Scientist: A phenylalanine on one of the target's strands sits among the loops of this nanobody. The target is the large ribosomal subunit protein uL24, from Bacteria candidate phyla.

The target sequence is: MRIKTGDTVVVISGKDRGKKGKVTQVFPTEDRVVVDGVNKMVKHLRSTQRGQKGQRIEFHGPIHVSNVMVADPKSGKPTRVRFTEQGEGEDKKKIRVAIGSETELE

The starting nanobody is: QWQLVESGGGLVQAGGSLRLSCTASGFPFALHILGWYRQTAGNEREWVAFIVNPSNISYADSVKGRFTISRDNAKNTVYLQMNSLKPEDTAVYYCAALDYLTDDSSWGQGTPVTVSS

What surrounds that phenylalanine?

Colleague: Every structure and outcome here comes from prediction, and nothing has been measured. Numbering runs sequentially along each chain, with no antibody scheme. That residue is target F59, and binder I33 in CDR1, V52 in CDR2 and Y100 in CDR3 all rest against it. Nearby, binder A30 and L31 meet target F27, while CDR3 makes backbone hydrogen bonds and a salt bridge with target K43.

Scientist: What does I33Y do to the binder?

Colleague: The modelled interface deteriorates. The isoleucine lies against target K43 and F59, whereas the tyrosine mutant cannot be placed with confidence. A ring may be too bulky there, though no reliable new contacts are available to check that.

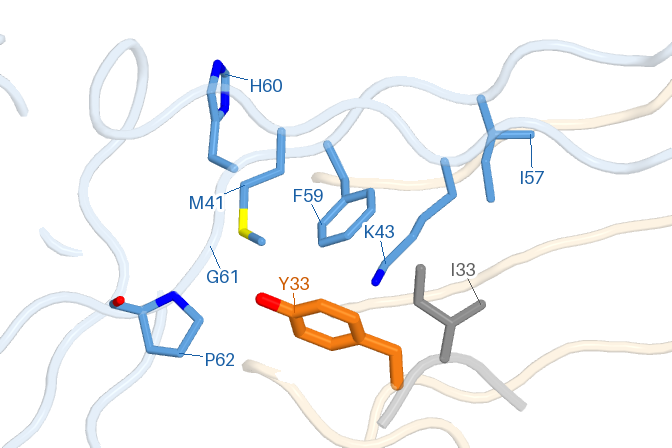
Binder I33Y, with the old side chain gray, the new one orange and target residues, including K43 and F59, blue. These views use one predicted model apiece and draw its polar contacts as dashes; the description keeps to bonds found in a majority of the models.

Scientist: And V52F, in CDR2?

Colleague: It is about level by the score, so the start remains the incumbent. Phenylalanine keeps valine's contact with target F59 and also reaches P62. Some packing appears elsewhere, but binder D103 loses its salt bridge to target K43, so gains and losses may cancel.

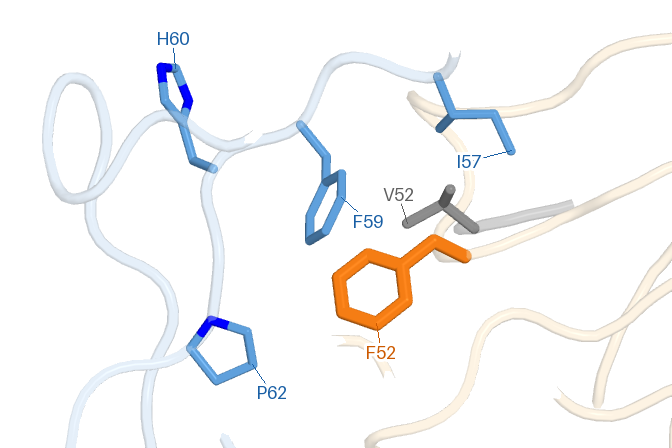
Binder V52F beside target I57, F59 and P62.

Scientist: How does I33W fare?

Colleague: It is inferior by the score. Isoleucine's packing against target K43 and F59 gives way to an uncertain placement of the nanobody. Together with the tyrosine mutant, this suggests limited room for large aromatics at this position.

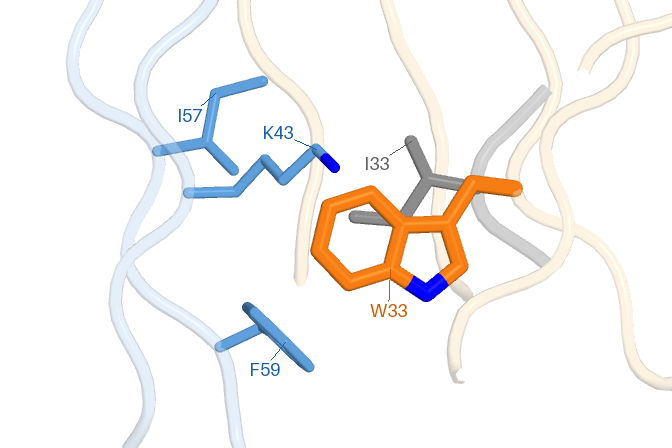
Binder I33W beside target K43, I57 and F59.

Scientist: What about Y100I, in CDR3?

Colleague: The modelled interface holds roughly steady, and the mutation is not kept. Isoleucine covers target F59 and P62 as tyrosine does, so a ring seems dispensable. A backbone hydrogen bond to target K43 shifts from binder D99 to position 100, and binder W47 leaves target L45.

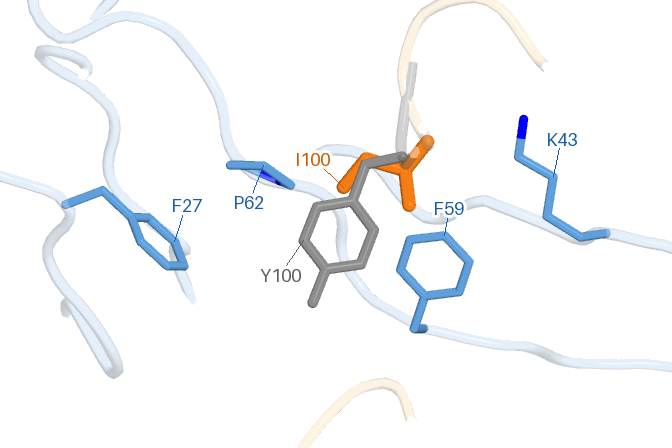
Binder Y100I with target K43, F59 and P62.

Scientist: Suppose L31T and D103Q come together?

Colleague: That mutant is inferior by the score. In the incumbent, L31 nestles against target F27, E30 and P62, and binder D103 pairs with target K43. The mutant has no dependable pose. Losing either hydrophobic surface or negative charge could matter, and the pair cannot tell us which.

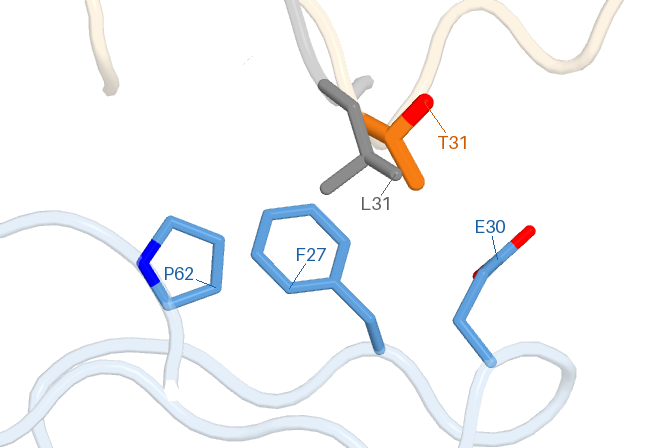
Binder L31T near target F27, E30 and P62.

Scientist: And P28S with S58R?

Colleague: The modelled interface improves, making this the incumbent. In CDR2, serine 58 touches target Q55, while the longer arginine donates a hydrogen bond to the backbone of target R56. In CDR1, proline 28 rests on target E30, which its replacement only grazes. Binder I33 also gains target I57, and binder W47 loses target L45. The new hydrogen bond is a plausible cause, but neither mutation is tested alone.

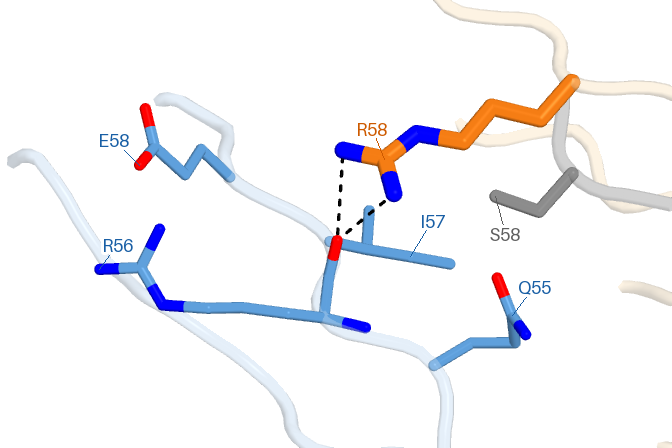
Binder S58R alongside target Q55, R56 and I57.

Scientist: On that background, what does L98Y do?

Colleague: It is superior by the score and carries forward. Leucine at this CDR3 position contacts target L45. Tyrosine retains that, lies against target R46 and hydrogen-bonds to its backbone, so a ring with a polar tip seems well suited to this spot. Framework residues Y37 and R45 pick up target S47 and Q49, respectively. Meanwhile, binder I33 trades target K43 and I57 for L45, and the salt bridge from binder D103 drops out.

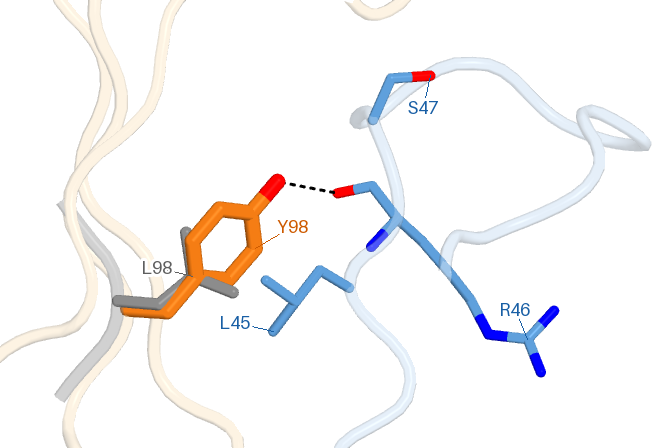
Binder L98Y beside target L45, R46 and S47.

Scientist: What happens with A30G, in CDR1?

Colleague: The modelled interface deteriorates sharply. Alanine's methyl group sits on target F27, and with glycine no convincing arrangement of the complex emerges. Glycine both removes that methyl and frees the backbone, and either effect could unsettle the loop.

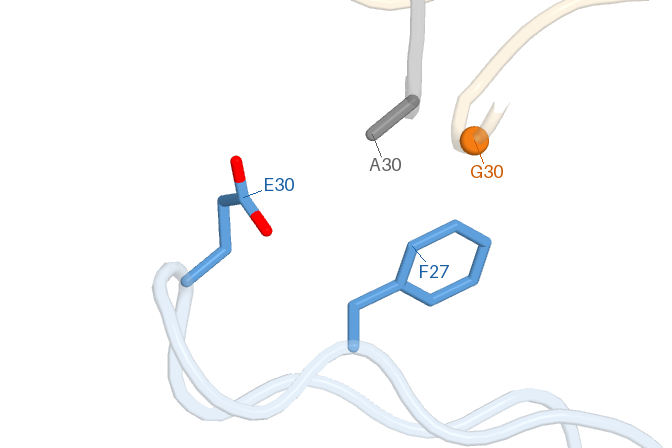
Binder A30G near target F27 and E30.

Scientist: How about L31Y plus R58L?

Colleague: The pair is inferior by the score. Tyrosine 31 keeps target F27 and P62 but loses E30. Leucine 58 touches target Q55 and I57, yet its side chain cannot replace arginine's hydrogen bond to the R56 backbone. Binder Y98 also lets go of target R46. New framework contacts with target Q49 and Q52 apparently do not compensate, and the cost cannot be assigned to one mutation.

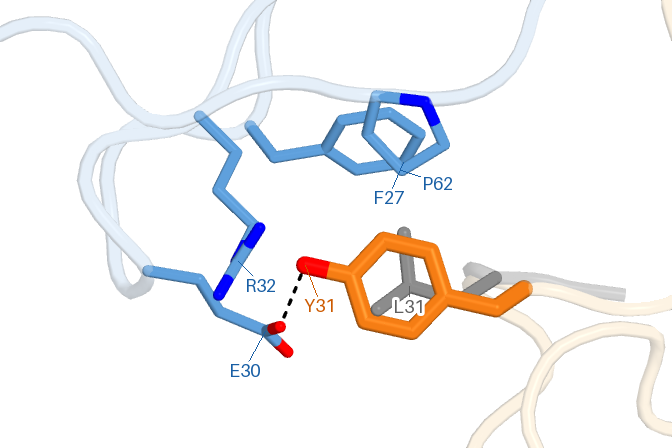
Binder L31Y among target F27, E30, R32 and P62.

Scientist: What does Y100M give?

Colleague: The modelled interface improves, and M100 joins the incumbent. Methionine still covers target F59 and P62, though the backbone hydrogen bond that Y100 makes to target K43 in this background disappears, as does the one from binder R45 to target Q49. In exchange, binder L101 settles against target R32 and P62, and binder D103 regains its salt bridge. A flexible hydrophobic chain may let its CDR3 neighbours sit more comfortably.

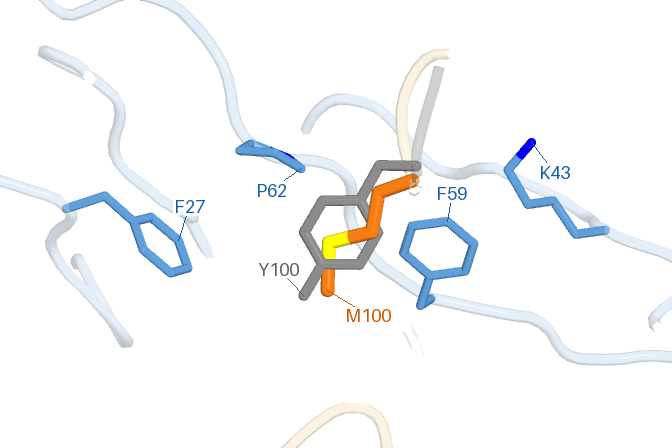
Binder Y100M with target F27, K43, F59 and P62.

Scientist: And N56I combined with Y98W?

Colleague: Here the modelled interface deteriorates. In CDR2, asparagine 56 hydrogen-bonds to the backbone of target E58, whereas isoleucine leans on F59 instead. Tryptophan 98 keeps target L45 but gives up both the packing and the hydrogen bond at R46, although binder Y37 now bonds to that backbone. Binder W107 also loses target S47 and T48. Each mutation removes a polar contact, so either could contribute.

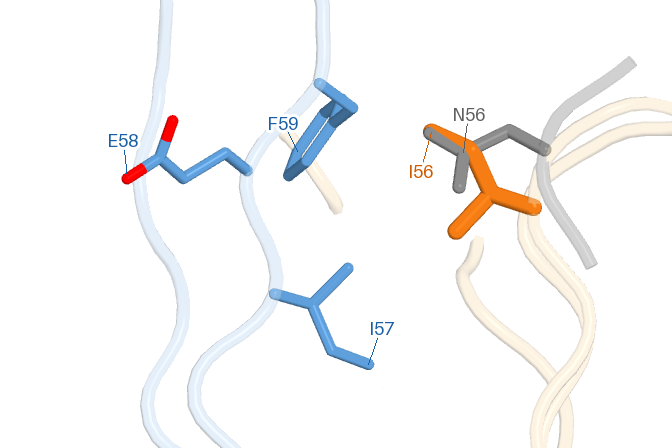
Binder N56I beside target I57, E58 and F59.

Scientist: What of N53S with Y98D?

Colleague: By the score, it is inferior to the incumbent. Binder position 53, in CDR2, only brushes target Q25 with either side chain. Aspartate 98 has no lasting contact where tyrosine engages target L45 and R46. A short, charged group is a poor partner for leucine, which makes Y98D the likelier cause, though it is not isolated.

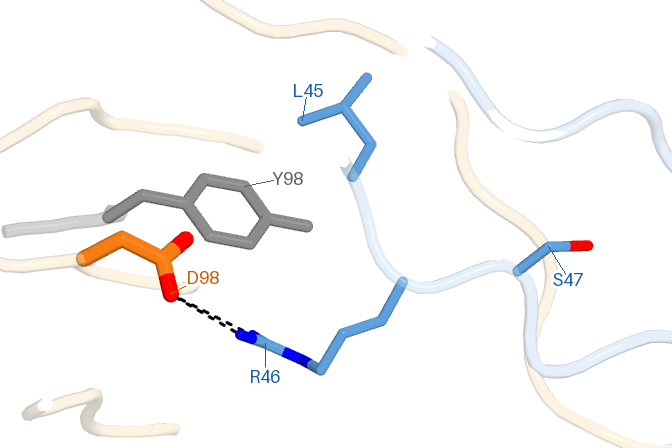
Binder Y98D near target L45, R46 and S47.

Scientist: How do A30L and L31Y fare together?

Colleague: They are far inferior by the score. The original alanine and leucine share target F27, with the leucine also reaching E30 and P62. Enlarging both leaves the nanobody without a trustworthy placement, perhaps through crowding.

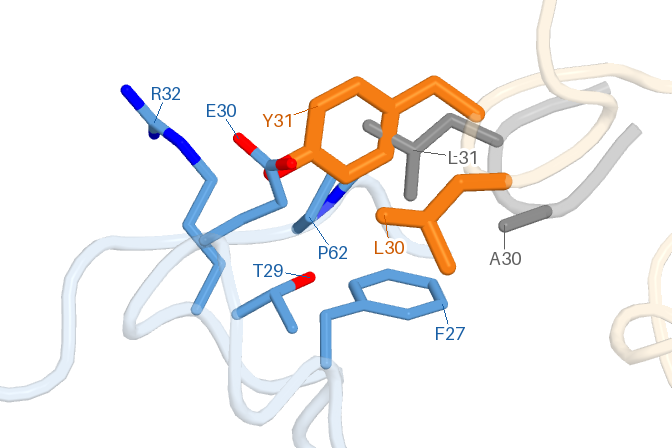
Binder A30L and L31Y with target F27, E30 and P62.

Scientist: And L31Y by itself?

Colleague: The modelled interface deteriorates greatly. Leucine's fit against target F27, E30 and P62 again gives way to an uncertain pose. Tyrosine alone is thus enough to do the damage in this incumbent, leaving the effect of A30L unknown. The earlier L31Y mutant, which carries L58 and Y100, does keep a pose, and the contacts do not explain the difference.

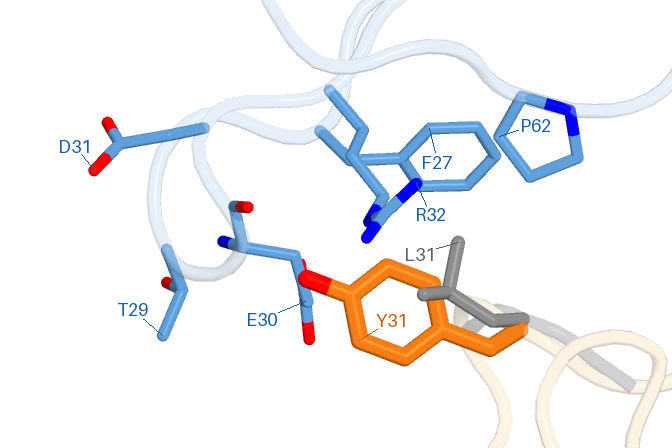
Binder L31Y, laid onto the earlier design's pose, near target F27, E30, R32 and P62.

Scientist: What about N56K with R58E?

Colleague: This mutant is inferior by the score. Lysine 56 preserves asparagine's hydrogen bond to the backbone of target E58. Glutamate at binder position 58, however, makes no stable contact, forfeiting arginine's bond to target R56 and its packing on I57. Glutamate cannot donate to a backbone carbonyl, so I suspect that mutation more, without being able to clear the lysine.

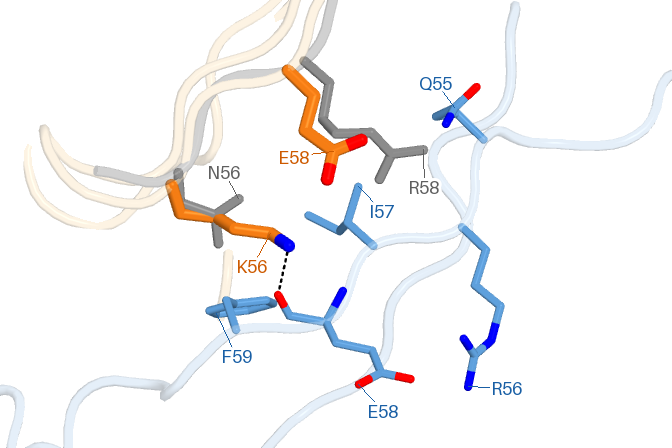
Binder N56K and R58E along target R56, I57, E58 and F59.

Scientist: How does Y98Q compare?

Colleague: The modelled interface deteriorates. Glutamine merely skims target K43, H44 and L45, in place of tyrosine's hold on L45 and R46. Binder Y37 and W107 both lose target S47. As a single mutation, this shows that position 98 matters to the prediction and suggests that a polar tip without the ring is insufficient.

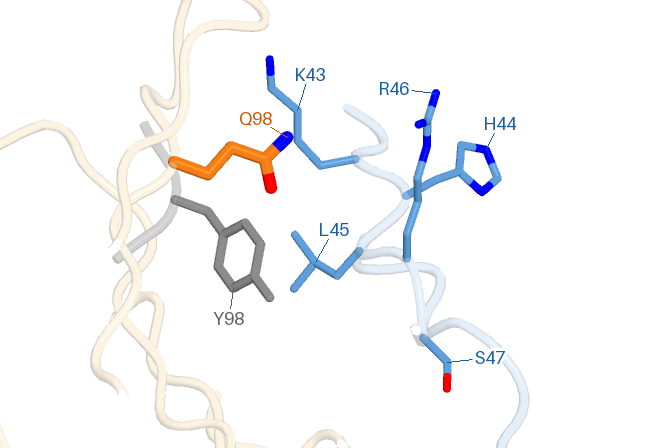
Binder Y98Q beside target K43, H44, L45 and R46.

Scientist: And D103E, in CDR3?

Colleague: It comes out inferior by the score. Aspartate forms the salt bridge with target K43, while glutamate only just reaches target M41. The charge is the same, so the extra methylene probably puts the carboxylate out of position.

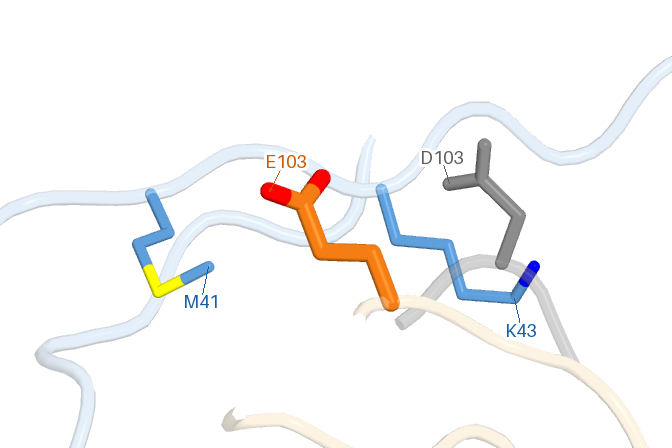
Binder D103E with target M41 and K43.

Scientist: Which design stands highest overall?

Colleague: The incumbent carrying P28S, S58R, L98Y and Y100M. It is far superior to the start by the score, and its interface is predicted with confidence.

Its sequence is: QWQLVESGGGLVQAGGSLRLSCTASGFSFALHILGWYRQTAGNEREWVAFIVNPSNIRYADSVKGRFTISRDNAKNTVYLQMNSLKPEDTAVYYCAAYDMLTDDSSWGQGTPVTVSS

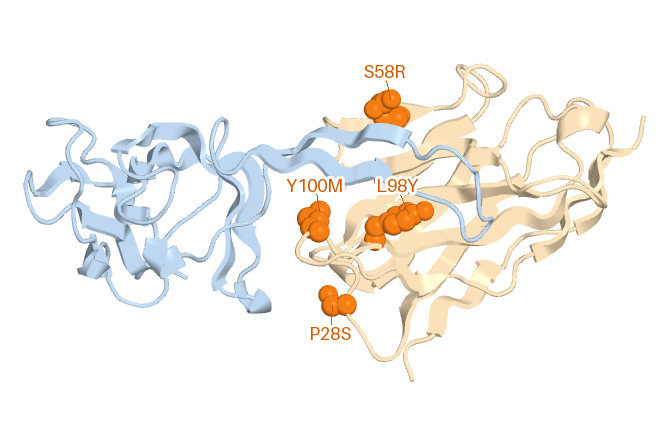
The whole final complex, with the target pale blue, the binder pale orange and side chains that differ from the start as orange spheres.

Scientist: So what does this target want from a binder?

Colleague: The predictions favor modestly sized hydrophobic side chains over target F27, F59 and P62: binder alanine at 30, leucine at 31, isoleucine at 33, valine at 52 and methionine at 100, with L101 alongside. Position 52 also tolerates phenylalanine.

Around that patch, they favor hydrogen bonds to the target's backbone. Binder tyrosine 98 bonds to target R46 while covering L45. Binder arginine 58 and asparagine 56 bond to target R56 and E58, though their value is inferred only from paired mutations. Target K43 is best met by CDR3 backbone bonds and a short aspartate at 103, while the framework lines the target loop around S47.

They disfavor glycine at binder position 30, tyrosine at 31, large aromatics at 33, glutamine at 98 and glutamate at 103. Mutants that give up the backbone-directed hydrogen bonds at 56, 58 or 98 are also inferior by the score, even where new packing appears.